# Reshaping a minibinder against a cyclophilin-like domain

The target was a cyclophilin-like domain-containing protein from Candidatus Anaerobiospirillum pullistercoris: MDFDANMIDINMILGDQQIVMYLEDNSASRDLVSQLPLTVELEDFGGGKEKIFYTPKELDLSEVRYLKMADEGTVAIYEPWGNVCIFLKPLSRASGLVGMGHVTKEDLEILKSTSATSVTLVDDEQ

The starting binder had 63 residues: MIKAVDFKEKGLKRKAVIVKTDEGYNLLVLDEEGNVLYFFFFEDREDAEDYLESIVEHAEKRQ

Predicted complex (target, then binder):
Amino acid sequence: MDFDANMIDINMILGDQQIVMYLEDNSASRDLVSQLPLTVELEDFGGGKEKIFYTPKELDLSEVRYLKMADEGTVAIYEPWGNVCIFLKPLSRASGLVGMGHVTKEDLEILKSTSATSVTLVDDEQ
Amino acid sequence: MIKAVDFKEKGLKRKAVIVKTDEGYNLLVLDEEGNVLYFFFFEDREDAEDYLESIVEHAEKRQ
Repeated sequence: MDFDANMIDINMILGDQQIVMYLEDNSASRDLVSQLPLTVELEDFGGGKEKIFYTPKELDLSEVRYLKMADEGTVAIYEPWGNVCIFLKPLSRASGLVGMGHVTKEDLEILKSTSATSVTLVDDEQ
Repeated sequence: MIKAVDFKEKGLKRKAVIVKTDEGYNLLVLDEEGNVLYFFFFEDREDAEDYLESIVEHAEKRQ
């Protein structure tokens, strides 16, 4: 089924740089939006494979879909821990990932190069 | 089996194992009964080992 709804745009502020997450309109994305604005720790995971962060309140995963794989630039939630992850490198097979959205290739390069250890998330539709 | 690490996750015993396959490497997280709880696949052994290290460190940091 084609995704017919508009993506939800969330700005990620990384020091003096900014990128955008484009999220599917689902229960997890709506829960994230309901908590914005947020400033959270941004962590490296998997030896440069991912950037991850947690939200103060858990995200509702009732409407999300599982991914068998994630391409670079995929935004997902790792169900066992509840963190949001942004893939800097692809993961061709994995369990426990639920899809949330993506970032552009240009913004992905910013994520790969940033030294930021925190990120501020704001709703782009203000 | 190439590598195995015992660790605890939320107070429960876990084992992370890397197993070579025809296509690459599977990183498996097992409960104490040997059931596969979750898995990740990598073509590169170093990537599987980096991910395993991150899993164990994350479990230790967050309970």

The binder's fourth strand paired with the target loop at Arg93 to Ser95. Its helix lay across the target's Phe45, Gly46, Gly47, Lys49 and Glu50, reaching Trp81, Tyr54, Glu41 and Glu43. All structures and binding outcomes here were computed, and nothing was measured. Mutations always refer to the binder.

## Strand 4 and the helix face

Round 1 combined F41R and Y51L. Phe41 had packed against the target's Arg93, while Tyr51 covered target Phe45, Gly46 and Lys49 and hydrogen-bonded to Glu50. The way I see it, this was a predicted loss for binding. Leu51 reached only Phe45. Arg41 brought positive charge beside Arg93, which lost its salt bridge to binder Glu23. Either change could have been responsible.

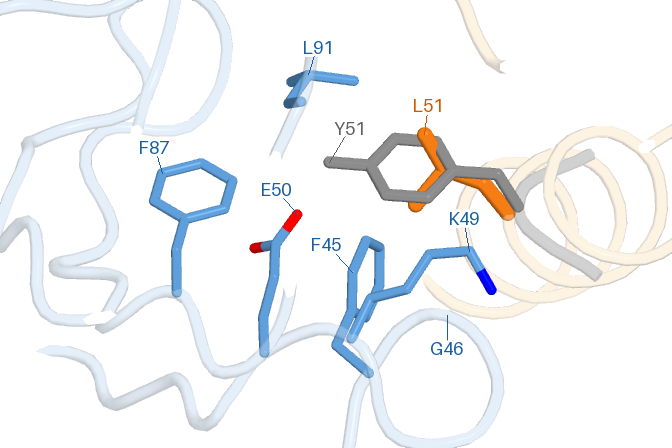
Y51L near target Phe45, Gly46, Lys49 and Glu50, with the old side chain gray, the new one orange and target residues blue. These views use one predicted model apiece and draw its polar contacts as dashes; the description keeps to bonds found in a majority of the models.

Round 2 tried F39W and F40S. Phe39 had rested on the target's Arg93 to Ser95, and Phe40 on its Tyr78, Leu91 and Ala94. The prediction was a better binder, and both mutations entered the working design. Trp39 kept the same contacts, including backbone hydrogen bonds, while Ser40 touched only Ala94. Perhaps the larger ring covered the loop better, or serine relieved crowding.

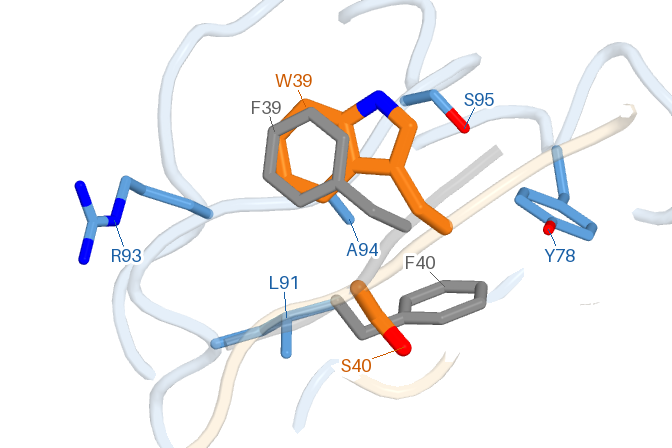
F39W and F40S beside target Tyr78, Leu91 and Arg93 to Ser95.

Round 3 brought S40E, Y51W and R62Q. Ser40 had touched target Ala94, Tyr51 had bonded to target Glu50, and Arg62 had paired with target Glu43. With these introduced, modelled binding weakened. Glu40 gained a hydrogen bond to target Tyr78 and Trp51 reached Leu91, but the Glu50 bond and Glu43 salt bridge disappeared, possibly outweighing the additions.

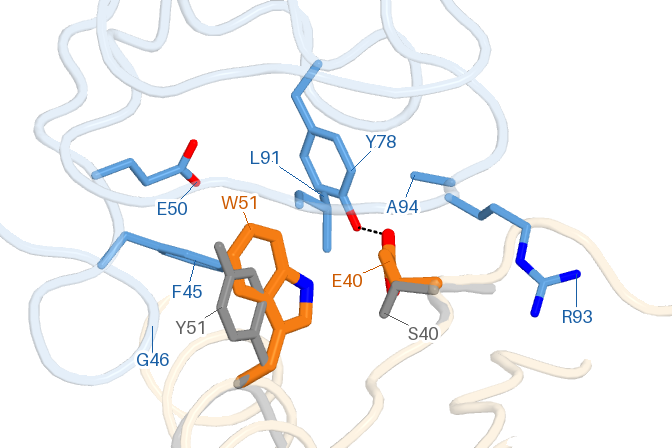
Y51W and S40E among target Phe45, Glu50, Tyr78 and Leu91.

## The helix and neighbouring strands

Round 4 made R45L and I55T in the helix. Arg45 had no lasting target contact, and Ile55 leaned on the target's Trp81. I read the result as a predicted gain, and both were kept. Thr55 still met Trp81 and Leu45 stayed off the target, so the contacts offered no explanation.

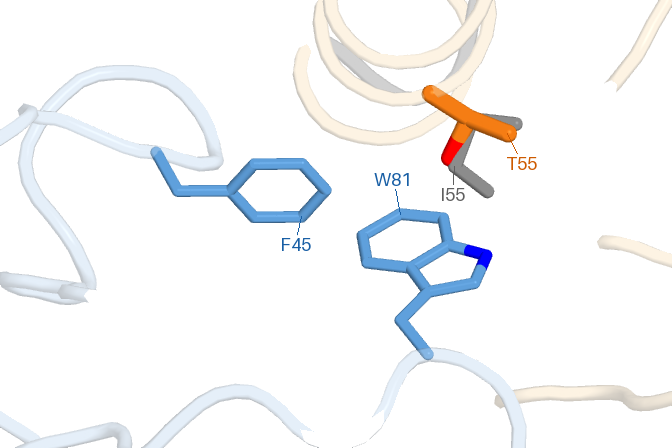
I55T beside target Phe45 and Trp81.

Round 5 tested N26V in strand 3 and V56I in the helix, where neither original residue engaged the target. The variant was predicted to be on par with the working design and was not adopted. Neither replacement engaged it either.

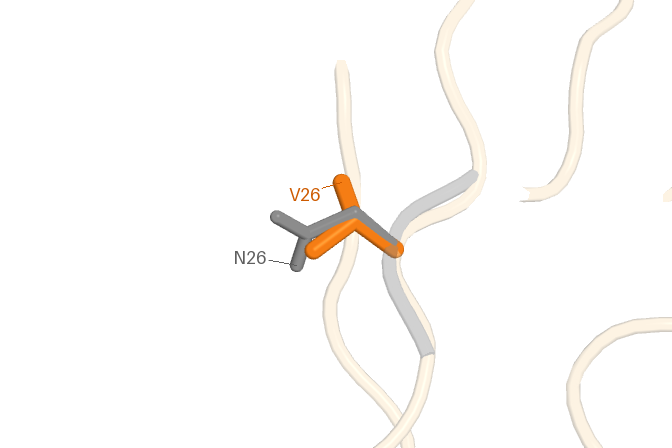
N26V, with no target residue close enough to draw.

Round 6 combined Y38F, S54E and K61L. Tyr38 had contacted the target's Tyr78, Pro80 and Trp81, Ser54 had bonded to its Gly46 backbone, and Lys61 had paired with its Glu41 and Glu43. Predicted binding fell sharply. Phe38 kept only Pro80, although Glu54 still bonded to the target backbone. Leu61 made no steady contact and binder Arg62 lost its salt bridge too, so I suspect the abandoned acidic patch mattered.

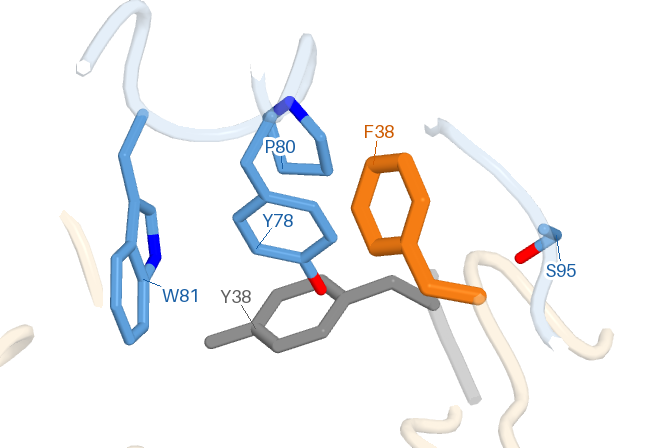
Y38F near target Tyr78, Pro80 and Trp81.

Round 7 paired K8I and L28Q, at strand positions without steady target contacts. To me, this was a non-event for predicted binding, and neither was kept. Both new side chains also stayed clear of the target.

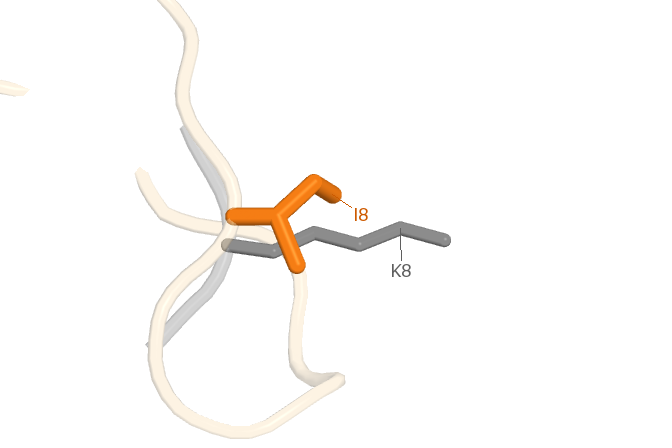
K8I, with no target residue within drawing range.

Round 8 repeated L28Q with T21I, at a loop position that also lacked target contact. The variant was expected to bind about as well as the working design, which stayed unchanged. No contacts appeared at either position.

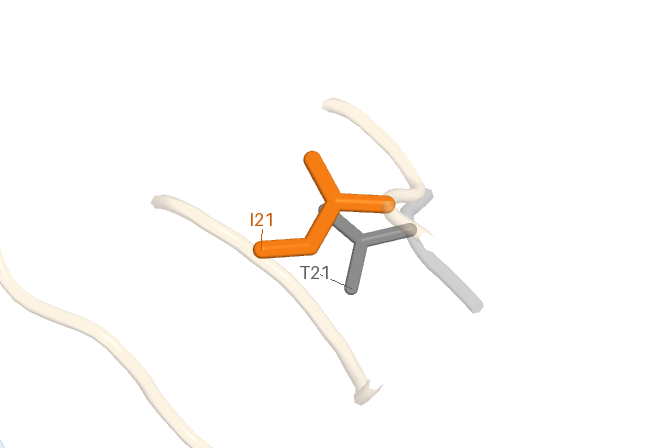
T21I, with no target residue near enough to show.

## Around the target's Trp81 and Phe45

Round 9 made E9Q and Y51E. Glu9 had hydrogen-bonded to the target's Trp81, and Tyr51 to its Glu50. With these in place, computed binding weakened. Gln9 merely packed against Trp81, while Glu51 gave up most of the ring's coverage and probably repelled Glu50.

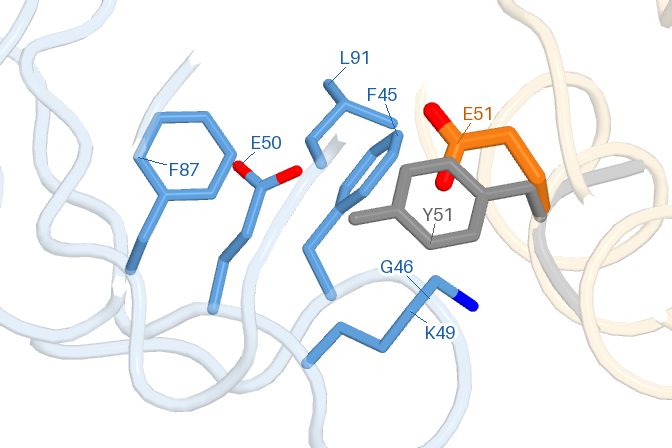
Y51E near target Phe45, Lys49 and Glu50.

Round 10 tried F41S and S54Y. Phe41 had lain against target Arg93, and Ser54 against target Phe45 and Gly46. I count this a large predicted loss. Ser41 kept the backbone pairing but lost the packing. The new tyrosine lost serine's hydrogen bond, and binder Asp50 came off target Gly46 and Gly47, suggesting the ring was too bulky there.

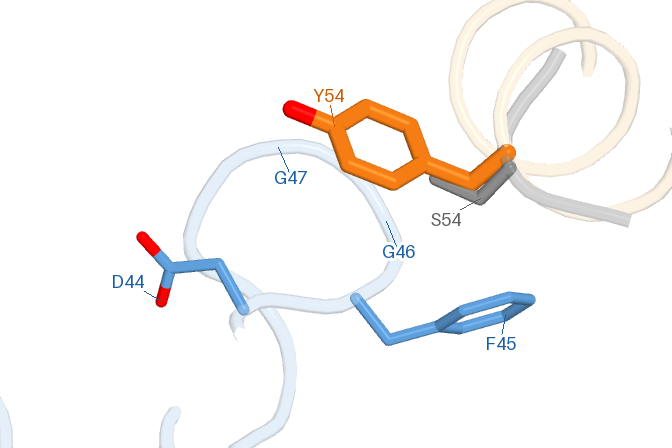
S54Y against target Phe45, Gly46 and Gly47.

## The helix end and its charged partners

Round 11 combined K8I, E53V and R62H. Lys8 and Glu53 had no steady target partners, while Arg62 met the target's Glu43 and Tyr54. This was predicted to be a better binder, and all three joined the working design. His62 stayed on Tyr54 and exchanged the salt bridge for a hydrogen bond, while binder Lys61 gained packing against Glu43. That fit may have helped, though Ile8 and Val53 could have contributed without touching the target.

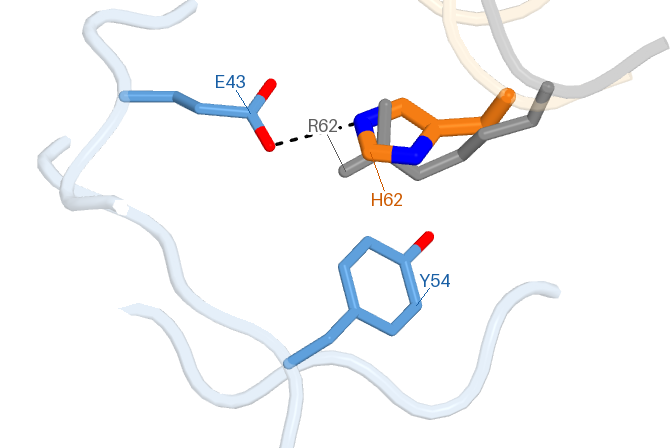
R62H beside target Glu43 and Tyr54.

Round 12 brought E43T, D50F and K61E. The binder's Glu43 had only grazed target Ser92, while Asp50 paired with target Lys49, and Lys61 with target Glu41 and Glu43. Modelled binding became much weaker. Thr43 made no steady contact, Phe50 could not form a salt bridge, and Glu61 faced a like charge. Lost charge pairing seemed the likeliest cause.

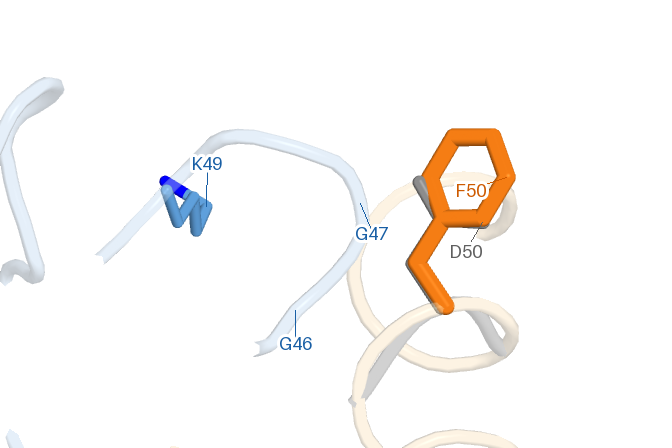
D50F near target Gly46, Gly47 and Lys49.

## The strand edges and the helix middle

Round 13 tested E9L and F41M. Glu9 had bonded to target Trp81, and Phe41 had packed on target Arg93. As I see it, predicted binding suffered a large loss. Met41 preserved the contacts, but Leu9 only brushed Trp81. The missing hydrogen bond was one suspect, and the loss of a flat ring against arginine another.

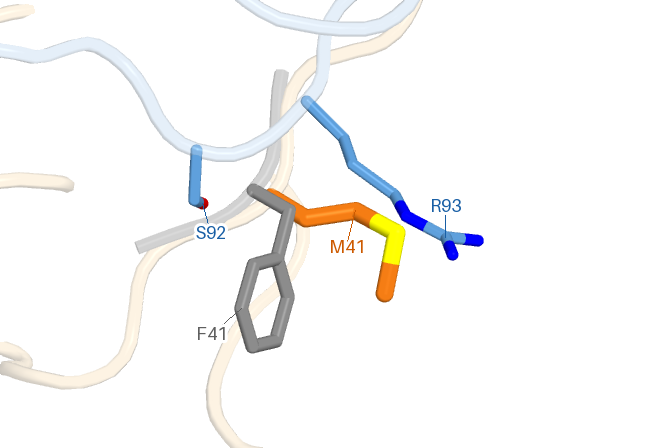
F41M beside target Ser92 and Arg93.

Round 14 paired E9L with Y51H, replacing the hydrogen-bond partners of target Trp81 and Glu50. The prediction was a far poorer binder. Leu9 packed on Trp81 this time, but both bonds were gone and His51 reached only Phe45. Nonpolar contact apparently did not make up for them.

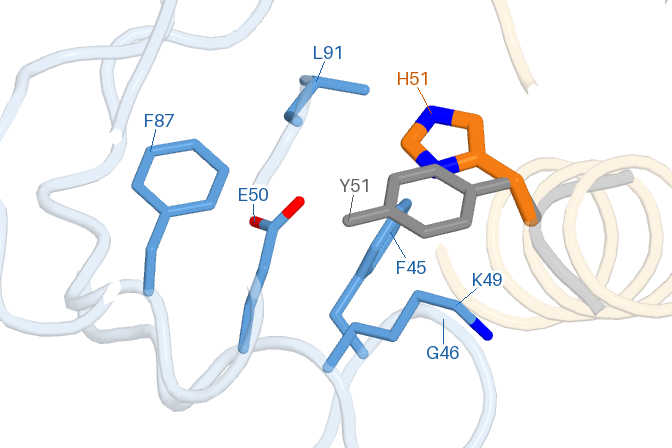
Y51H near target Phe45, Lys49 and Glu50.

Round 15 made E23L and Y38D. Glu23 had formed a salt bridge with target Arg93, and Tyr38 had packed against target Tyr78, Pro80 and Trp81. With both introduced, predicted binding weakened. Leu23 scarcely reached Arg93. Asp38 hydrogen-bonded to target Tyr78 and Ser95, which seemingly could not repay the lost packing and charge pair.

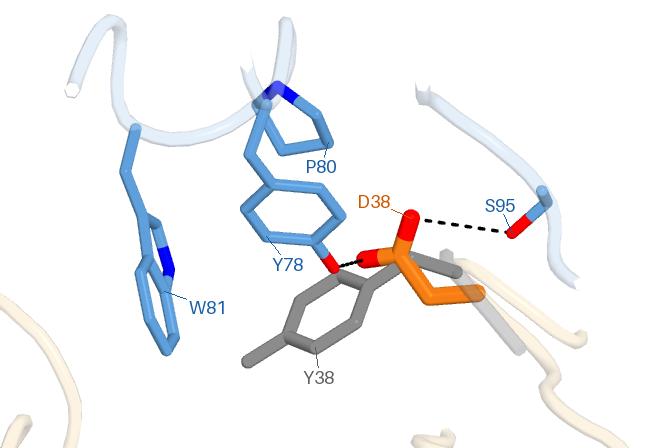
Y38D among target Tyr78, Pro80, Trp81 and Ser95.

Round 16 tried D50N and S54G. Asp50 had paired with target Lys49, and Ser54 had bonded to the target's Gly46 backbone. I read this as a predicted loss. Both interactions vanished, leaving Asn50 on target Gly47 and Gly54 hardly touching Phe45. Glycine may also have loosened the helix.

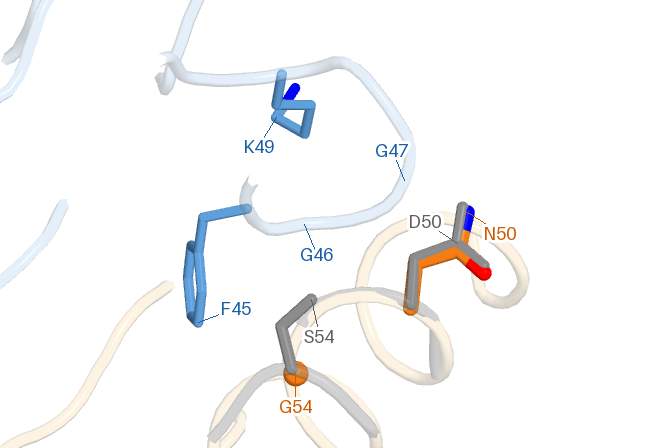
D50N and S54G near target Phe45, Gly46, Gly47 and Lys49.

Round 17 combined E43M and S54P. The binder's Glu43 had brushed target Ser92, and Ser54 had bonded to target Gly46. The variant was expected to bind far more poorly. Met43 likewise only brushed Ser92. Pro54 lost the hydrogen bond and probably distorted the helix, since binder Asp50 and Thr55 also lost packing contacts.

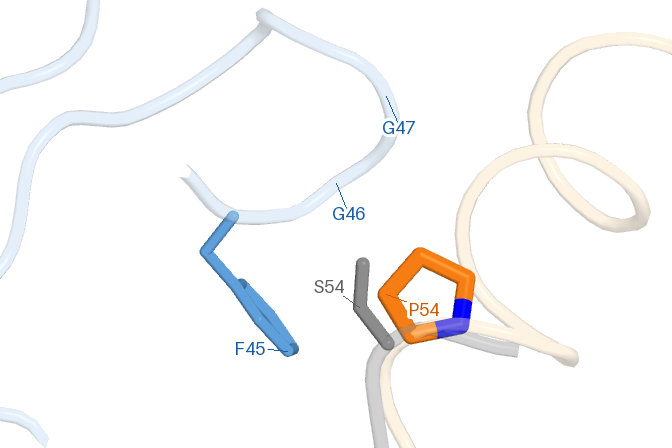
S54P beside target Phe45, Gly46 and Gly47.

## What the target wants

The best design came from round 11 and carried K8I, F39W, F40S, R45L, E53V, I55T and R62H. It was predicted to bind far better than the start, with a confidently modelled interface.

Its sequence was: MIKAVDFIEKGLKRKAVIVKTDEGYNLLVLDEEGNVLYWSFFEDLEDAEDYLVSTVEHAEKHQ

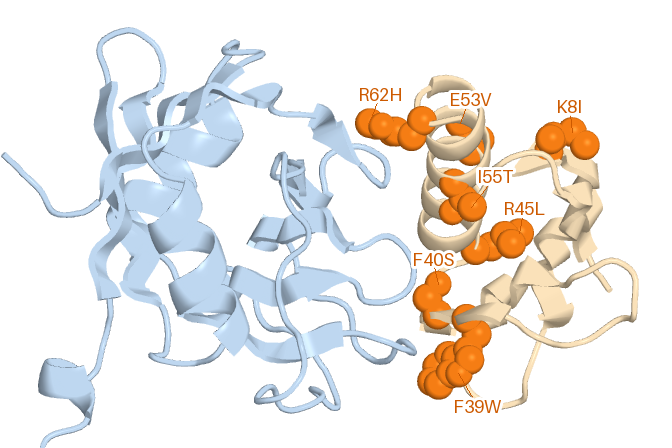
The final complex, with the target pale blue, the binder pale orange and side chains that differ from the start as orange spheres.

Mutations always came in groups, so individual preferences remain inferences. Along strand 4, the predictions favored backbone pairing with the target's Arg93 and Ser95, with aromatic Tyr38, Trp39 and Phe41 around a small Ser40. On the helix, they favored Tyr51, which combined broad packing with a hydrogen bond to target Glu50, and a small polar Ser54 against the target's Gly46 backbone. Thr55 sufficed against target Trp81.

Around that core, they favored acidic binder residues at 9, 23 and 50, facing target Trp81, Arg93 and Lys49. The target's Glu41 and Glu43 suited the binder's Lys61, with His62 alongside. The predictions argued against placing like charges together, trading these polar partners for hydrophobic ones, replacing Tyr51, or putting a larger side chain, glycine or proline at binder position 54.